The target was the EH domain of PAN1, an actin cytoskeleton-regulatory complex protein from Eremothecium gossypii. Its site was a largely helical surface with exposed hydrophobic side chains and charged residues nearby. The binder was an antibody Fv, numbered here sequentially along each chain.

Target sequence: DQAKFETLFRSAVRPGATTITGEDCKHILLRSGLSPFQLGLIWTLCDTNNAGELLFPEFALAMHLVNGVLQGERIPRALDSKVKNEVSSF

Starting design: VH: QVQLVQSGAEVKKPGSSVKVSCKASGGSFSSDYISWVRQAPGQGLEYLGWIVAKFGITKYNEKFKGRVTITADKSTSTAYMELSSLRSEDTAVYYCARGPFDFRSFDGQFAYWGQGTMVTVSS VL: DVVMTQSPLSLPVTLGQPASISCRSSQSLLYIGGNIALYWFQQRPGQSPRRLIYKGSNRASGVPDRFSGSGSGTDFTLKISRVEAEDVGVYYCMQNSQTPTTFGQGTKLEIK

Structure prediction before any mutation:
Amino acid sequence: DQAKFETLFRSAVRPGATTITGEDCKHILLRSGLSPFQLGLIWTLCDTNNAGELLFPEFALAMHLVNGVLQGERIPRALDSKVKNEVSSF
Amino acid sequence: QVQLVQSGAEVKKPGSSVKVSCKASGGSFSSDYISWVRQAPGQGLEYLGWIVAKFGITKYNEKFKGRVTITADKSTSTAYMELSSLRSEDTAVYYCARGPFDFRSFDGQFAYWGQGTMVTVSS
Amino acid sequence: DVVMTQSPLSLPVTLGQPASISCRSSQSLLYIGGNIALYWFQQRPGQSPRRLIYKGSNRASGVPDRFSGSGSGTDFTLKISRVEAEDVGVYYCMQNSQTPTTFGQGTKLEIK
């Protein structure tokens, strides 16, 4: 999964970029078919520094959450503190 | 000022198709959700699907998948909804609705509505 | 699909009196940060629907303050503090937290 997400990330950003912009991420997230409400919740969880763009670990988390919702899981109320620290340490 | 202007009323025979247009002005058409909803006479609202024209991405209500096709023309800021294999129960007013996709507001879809297009399917 | 159930379906009200419309969802519409995936629309006779309330309790631009939305979880209420003649029409609740988007059956508000 991580390798798939890294490939997708690289295809959506300029060579050498460390983040994916909100606009490029919208393109990817819209393909899920989730509602704008669902996508907004996922974005809020993953943009941990309120930067308007995602680092690769944040992007990978967003894709993981999208896949979980497509399989019937609820969007979590908050990130696990261990997950949050791991994502934002980068 | 955001406006959505739909094509005129249509009378169709069972088994045919109808294509309703929705021309947008104001705002950024290509990046907005353009959604379609119908309302049979005396009945409630029923969602059909949406398109985001910039990316060519659509989502359909599974109830209508196979009969409904939603498209858009960015150069004319116009979305289209085509419903095939028409039956009498498809008689309804068809609405387009528009709203931005914005991660922060996520109040998208359905912010602005067209005037509606009456489609009558008569034997 | 998330089922949205409104009550009453018909609501006769005397001018100047309050009105209250109930909407119940088959699943919780409450999410992170207090975000509520519940919306209210008004459809006046012969007109297109108009958004009144978004995200549970926020009035859309141009909506009079006599309209208010409340509720959380699965139970929601639209209130009109003093009904005016222009409030005649059908009111719909809607959820947009899960595909497909679904609407309640509508509540027809009439002046008696």
């Amino acid at each position: 999964d991580q390798a798939k997400f890294e490939t997708l990330f690289r295809s959506a950003v300029r060579p050498g970029a460390t983040t994916i912009t909100g606009e490029d991420c919208k393109h990817i997230l819209l393909r899920s078919g989730l509602s704008p409400f669902q996508l907004g919740l996922i974005w809020t969880l993953c943009d941990t520094n309120n930067a308007g763009e995602l680092l690769f670990p944040e992007f990978a988390l967003a894709m993981h959450l999208v896949n979980g919702v497509l399989q019937g899981e609820r969007i979590p109320r908050a990130l696990d503190s261990k997950v949050k620290n791991e994502v934002s340490s980068f | 000022q955001v406006q959505l202007v739909q094509s005129g009323a249509e009378v169709k025979k069972p088994g045919s198709s109808v294509k309703v247009s929705c021309k947008a002005s104001g705002g950024s058409f290509s990046s907005d959700y353009i959604s379609w909803v119908r309302q049979a006479p005396g009945q409630g609202l029923e969602y059909l699907g949406w398109i985001v024209a910039k990316f060519g991405i659509t989502k359909y209500n599974e109830k209508f998948k196979g009969r409904v096709t939603i498209t858009a023309d960015k150069s004319t800021s116009t979305a289209y909804m085509e419903l095939s294999s028409l039956r009498s129960e498809d008689t309804a007013v068809y609405y387009c609705a528009r709203g931005p996709f914005d991660f922060r507001s996520f109040d998208g879809q359905f912010a602005y509505w067209g005037q509606g297009t009456m489609v009558t399917v008569s034997s | 699909d998330v089922v949205m159930t409104q009550s009453p379906l018909s609501l006769p009200v005397t001018l100047g009196q309050p009105a209250s419309i109930s909407c119940r969802s088959s699943q919780s519409l409450l999410y992170i940060g207090g975000n509520i995936a519940l919306y209210w629309f008004q459809q006046r006779p012969g007109q297109s629907p108009r958004r009144l309330i978004y995200k549970g309790s926020n009035r859309a631009s141009g909506v009079p303050d006599r309209f208010s939305g409340s509720g959380s979880g699965t139970d929601f209420t639209l209130k009109i503090s003093r009904v005016e003649a222009e409030d005649v029409g059908v009111y719909y609740c809607m959820q947009n937290s899960q595909t497909p988007t679904t609407f309640g059956q509508g509540t027809k508000l009439e002046i008696k």

Every structure and every effect on binding described here was computed, and none was measured.

At the start, heavy-chain CDR2 gathered around target L30, heavy-chain CDR3 reached target K26, L39 and W43, and light-chain CDR1 covered target F37 and L41. Each step applied one or more swaps to the reference, meaning the best design so far. Residues given without a chain label belong to the target.

With heavy-chain K54Y + light-chain N35V, the complex was predicted to be about as tight as the starting one, which remained the reference. The tyrosine gave up the lysine's salt bridge to E23 and only grazed H27, while the valine lay against F37 and L41 as the asparagine had. The salt bridge appeared dispensable, although new contacts from heavy-chain Y33 and heavy-chain W50 to L34 may have compensated.

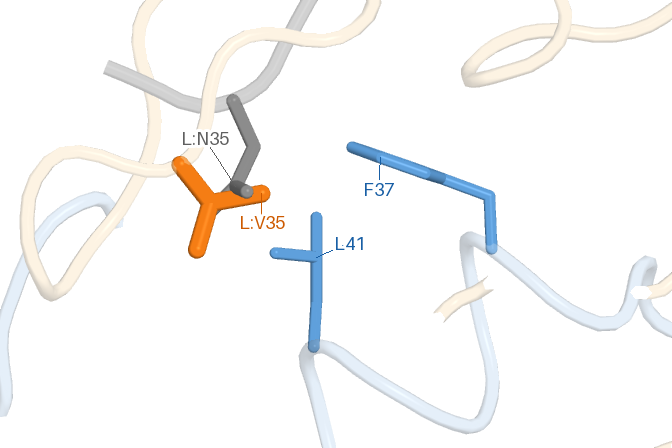
Light-chain N35V beside target F37 and L41, with the old side chain in gray, the new one in orange and target residues in blue. In every panel, a dashed line is a polar contact in that particular model; the text counts only contacts that most of the models share.

Under heavy-chain F106Y + heavy-chain Q109Y + light-chain S97Q, predicted binding stayed put, and the swaps were dropped. Both tyrosines hydrogen-bonded to the target backbone in the stretch from P36 to L41, and light-chain position 97 kept its backbone bond to Q38. However, heavy-chain F101 lost its packing on L30 and L39, and the E23 salt bridge opened, possibly cancelling the polar gains.

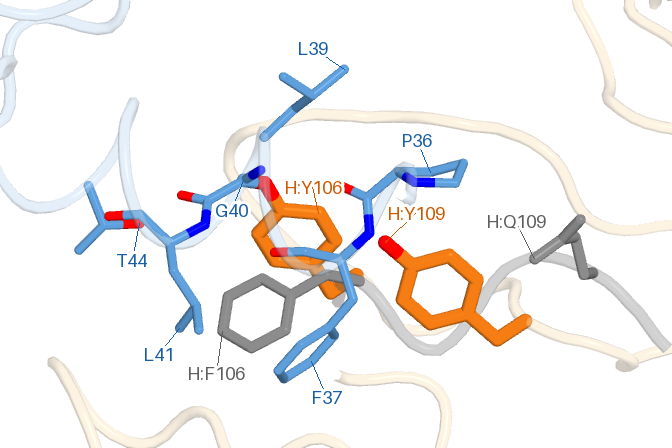
Heavy-chain F106Y + heavy-chain Q109Y with target P36, F37, G40 and L41.

Computationally, the binder carrying heavy-chain F55Y + light-chain N96D + light-chain T101P bound slightly better and became the reference. The tyrosine still rested on H27 and L30, the aspartate kept the backbone hydrogen bond to S35, and neither threonine nor proline steadily touched the target. These unchanged contacts did not explain the gain.

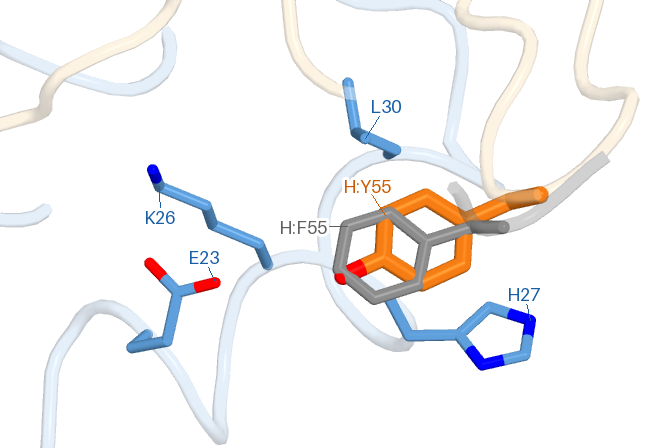
Heavy-chain F55Y among target E23, K26, H27 and L30.

The modelled complex with heavy-chain K54N + heavy-chain R104I + light-chain L30E was likely no tighter or looser, so the reference stood. The asparagine lost the E23 salt bridge, and heavy-chain position 104 had no stable contact before or after. The glutamate, like the leucine, merely brushed R74 and R77, so placing an acid near these arginines did not by itself create an ion pair.

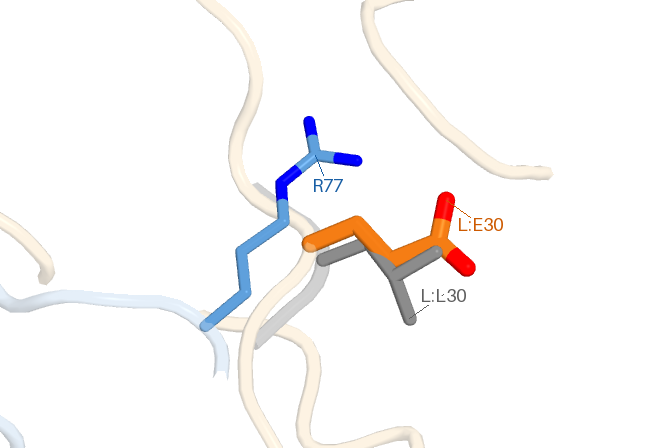
Light-chain L30E near target R77.

With heavy-chain R104M + light-chain S28D + light-chain Q98H, expected binding held level, and nothing was carried forward. The aspartate turned a marginal contact with R74 into salt bridges with R74 and R77, while the methionine and histidine only skimmed the target. Exposed salt bridges often barely repay the cost of shedding water, which may have applied here.

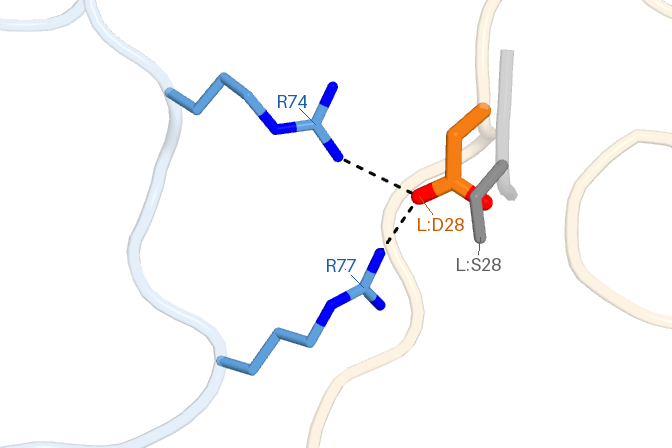
Light-chain S28D with target R74 and R77.

In the computation, the binder with heavy-chain G56D + light-chain Y31D bound more favorably and became the reference. Neither aspartate made a steady contact, and the tyrosine's packing on F37, L41 and R74 disappeared. Elsewhere, light-chain L30 settled on F37, heavy-chain W50 on target L30 and heavy-chain Y55 on K26. This repacking, or added negative charge near a site rich in basic residues, might have helped, but neither swap was tested alone.

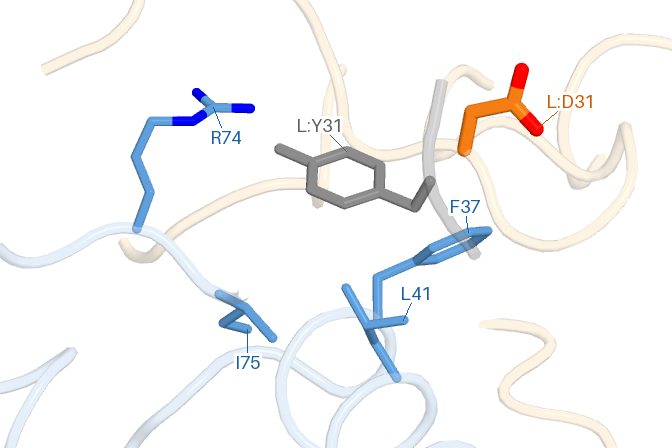
Light-chain Y31D with target F37, L41, R74 and I75.

The complex bearing light-chain Y39F + light-chain K55Y was predicted to be looser, and the pair was discarded. Removing the hydroxyl at light-chain position 39 ended a faint contact with F37, while the new tyrosine packed on F37 as the lysine had. Heavy-chain W50 and heavy-chain V52 both came away from L30, a loss that may have outweighed new polar contacts with E23 and D47.

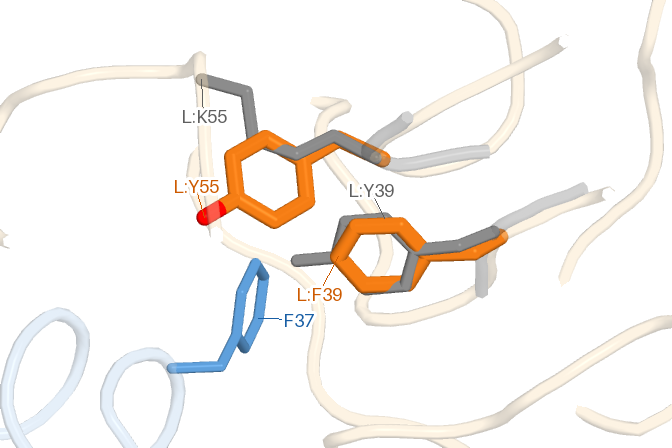
Light-chain Y39F + light-chain K55Y around target F37.

Heavy-chain F106L left predicted binding where it was and was not kept. The leucine held the phenylalanine's contacts with P36 and F37 but not G40, which heavy-chain F103 and light-chain I32 picked up. As a lone swap, it suggested that this position did not need an aromatic ring.

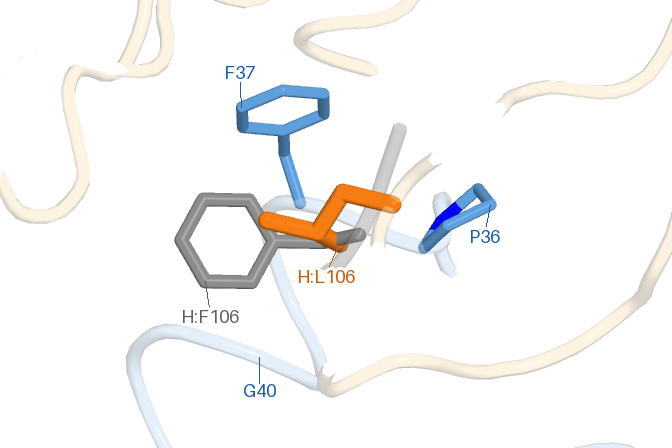
Heavy-chain F106L beside target P36, F37 and G40.

As modelled, the binder carrying heavy-chain F106N + light-chain N35Q bound comparably, leaving the reference unchanged. The asparagine stayed against F37 and traded packing on P36 and G40 for hydrogen bonds to the backbone of P36 and F37. The glutamine, like its predecessor, hardly reached F37. Backbone groups at the start of a helix are often free to bond, which may explain why a polar residue was tolerated.

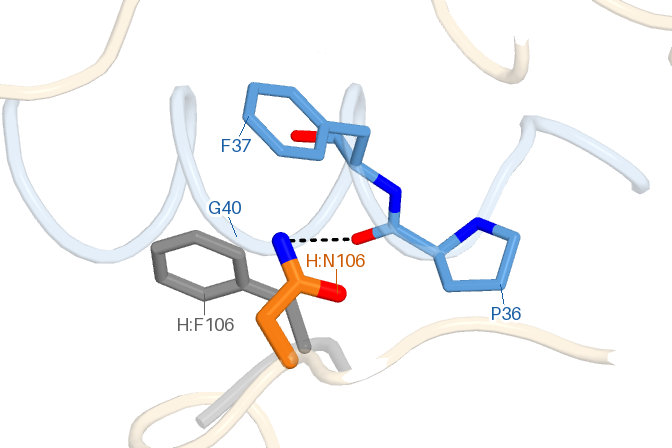
Heavy-chain F106N beside target P36, F37 and G40.

With heavy-chain F103L + light-chain D31F + light-chain T99V, the predicted complex was slightly tighter, and this design became the reference. The leucine retained contacts with G22, K26, L29 and W43 and added L39. The new phenylalanine restored aromatic packing on F37, L41 and R74, and the valine exchanged a hydrogen bond to the G33 backbone for packing on L34 and S35. Better nonpolar coverage was a plausible cause, though no single swap could be credited.

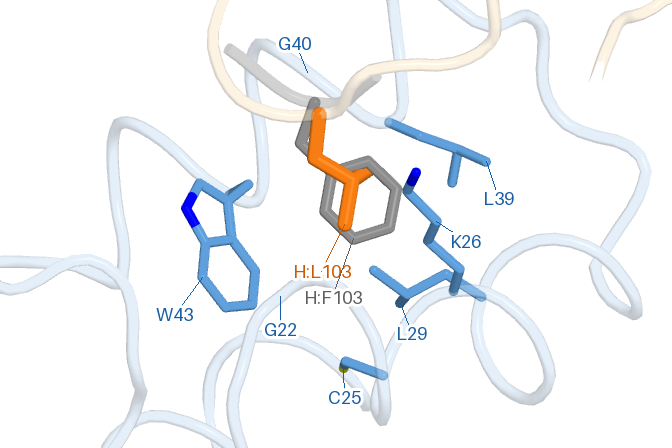
Heavy-chain F103L among target G22, K26, L29, L39 and W43.

Computed binding stayed level with heavy-chain Q109L, so the glutamine was retained. Both side chains leaned on P36, suggesting that contact with the proline ring did not depend on the amide.

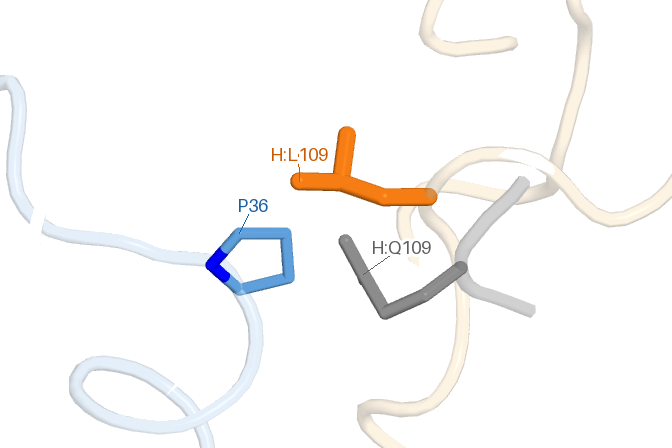
Heavy-chain Q109L next to target P36.

Computationally, heavy-chain F106N + light-chain I32S + light-chain D96E gave a binder comparable to the reference, and the swaps were set aside. The asparagine kept G40 but released F37 and L41, and the serine kept R77 but released L45. The glutamate preserved the backbone bond to S35 while its packing moved from F37 to P36. The hydrophobic contacts given up here seemed to contribute little on balance.

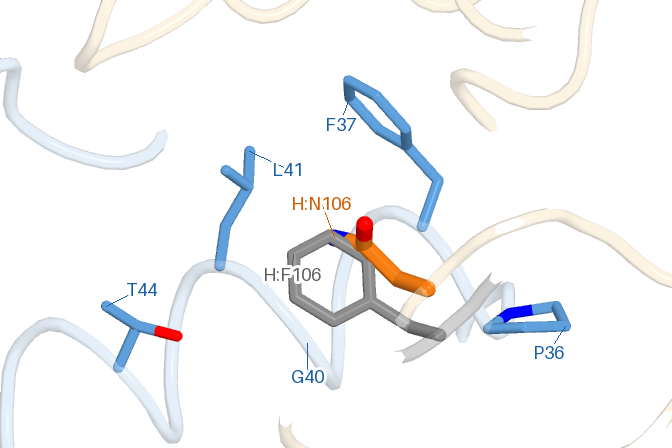
Heavy-chain F106N with target P36, F37, G40, L41 and T44.

The complex with heavy-chain L103F + light-chain N35E + light-chain I36L was expected to be looser, and the reference stood. The phenylalanine made all the leucine's contacts and added C25, while light-chain position 36 remained at the fringe of F37. The glutamate lost the asparagine's contact with L41, and light-chain F31 lifted off F37 and L41. A charge against this hydrophobic patch was a reasonable suspect, but it was not isolated.

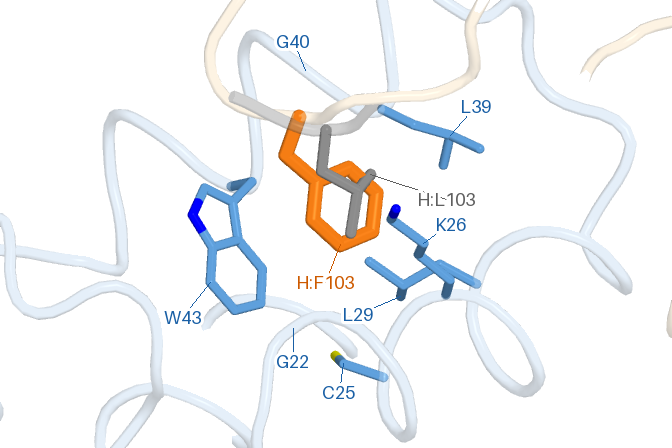
Heavy-chain L103F among target G22, C25, K26, L29, L39 and W43.

With light-chain L30D, predicted binding barely moved, and the leucine stayed. A glancing approach to R74 and R77 became a hydrogen bond from the binder's backbone to R74. As with glutamate earlier, the acid formed no salt bridge, so this position seemed poorly placed to exploit the arginines.

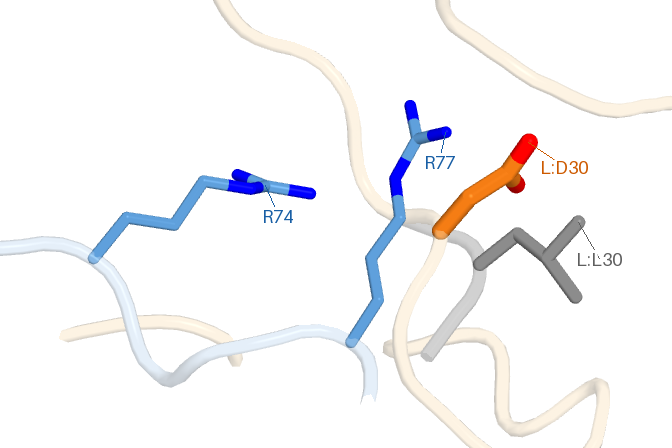
Light-chain L30D near target R74 and R77.

The binder carrying light-chain I32A was computed to bind slightly more favorably and became the reference. The alanine still touched R77 but no longer reached L45, and light-chain K55 left F37. No new contact accounted for the gain. A small side chain may have let the loop sit more comfortably, although serine here had brought no gain alongside other swaps.

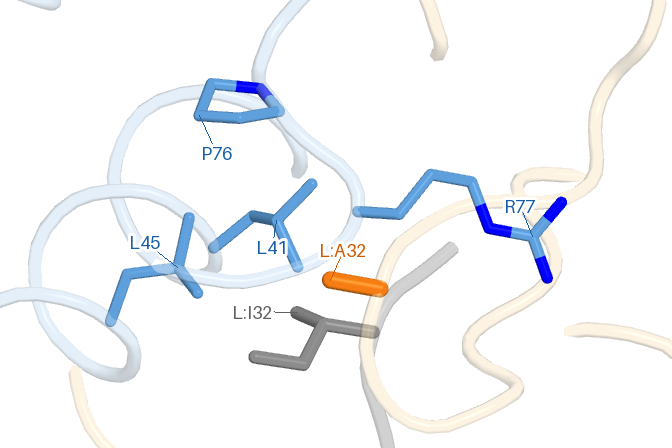
Light-chain I32A with target L41, L45, P76 and R77.

With light-chain D96H, the modelled complex was about as tight as the reference, which kept its aspartate. The histidine packed on S35 and P36 instead of F37, and the backbone hydrogen bond to S35 persisted. That bond appeared with asparagine, aspartate, glutamate and histidine alike, which probably explained the position's tolerance.

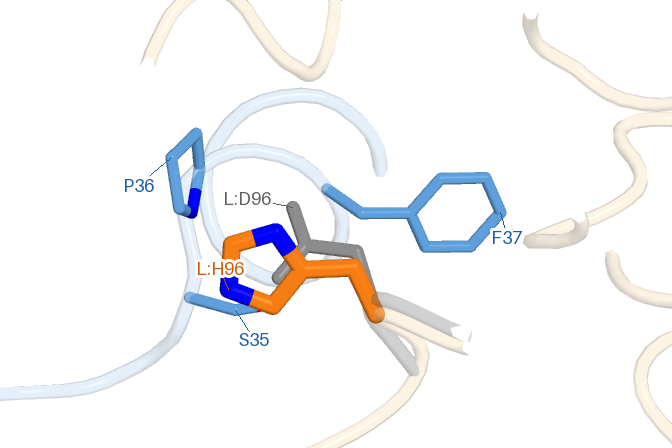
Light-chain D96H beside target S35, P36 and F37.

Under heavy-chain F101W + light-chain S28E + light-chain V99I, predicted binding went down, and the swaps were rejected. The tryptophan still covered K26, L30 and L39 but lost the backbone hydrogen bond to K26. The glutamate added a salt bridge to R77, the isoleucine matched the valine's contacts, and light-chain F31 came off F37 and L41. The larger side chains may have shifted the fit, since the K26 bond had also vanished in neutral steps.

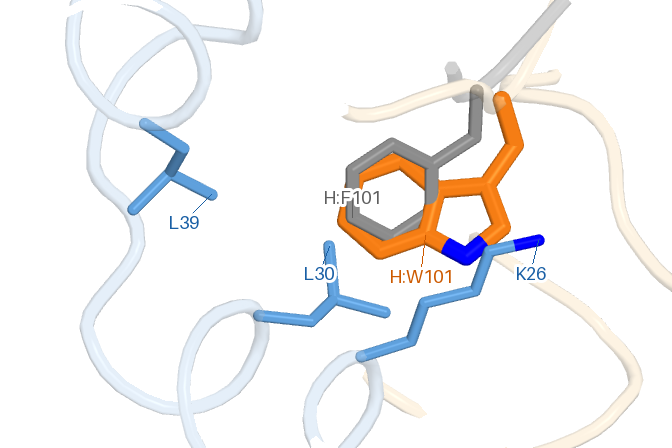
Heavy-chain F101W with target K26, L30 and L39.

The best design overall was the reference established by light-chain I32A, and its predicted binding was far better than the starting design's, with a confidently modelled interface. Its net changes were heavy-chain F55Y + G56D + F103L and light-chain Y31F + I32A + N96D + T99V + T101P.

Final design: VH: QVQLVQSGAEVKKPGSSVKVSCKASGGSFSSDYISWVRQAPGQGLEYLGWIVAKYDITKYNEKFKGRVTITADKSTSTAYMELSSLRSEDTAVYYCARGPFDLRSFDGQFAYWGQGTMVTVSS VL: DVVMTQSPLSLPVTLGQPASISCRSSQSLLFAGGNIALYWFQQRPGQSPRRLIYKGSNRASGVPDRFSGSGSGTDFTLKISRVEAEDVGVYYCMQDSQVPPTFGQGTKLEIK

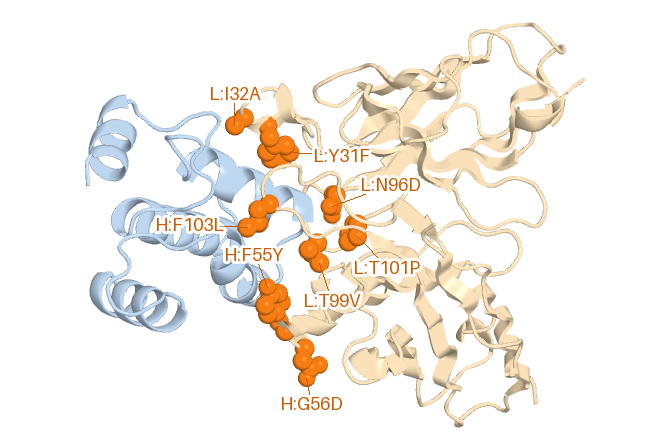
The whole final complex, with the target in pale blue, the binder in pale orange and side chains that differ from the start as orange spheres.

Taken together, the predictions favored designs that kept hydrophobic cover on the target's helices. Target L30 was surrounded by aromatic and branched side chains at heavy-chain positions 33, 50, 52, 55, 57 and 101, while heavy-chain L103 reached L29, L39 and W43. Target F37 and L41 were covered by heavy-chain F106, light-chain F31 and an uncharged light-chain residue 35, although neither ring appeared essential. Light-chain positions 96 and 97 held S35 and Q38 through backbone bonds and accepted different side chains. The only gain traced to a single swap favored a small alanine at light-chain position 32.

The predictions gave little reason to pursue salt bridges to E23, R74 or R77, or extra hydrogen bonds from heavy-chain CDR3. They disfavored the combinations containing light-chain Y39F + light-chain K55Y, an acid at light-chain position 35, or tryptophan at heavy-chain position 101, though none of those swaps was tested alone. Each of these combinations gained polar contacts while losing packing on target L30 or on F37 and L41, and that was the trade the predictions most consistently counted against when binding fell.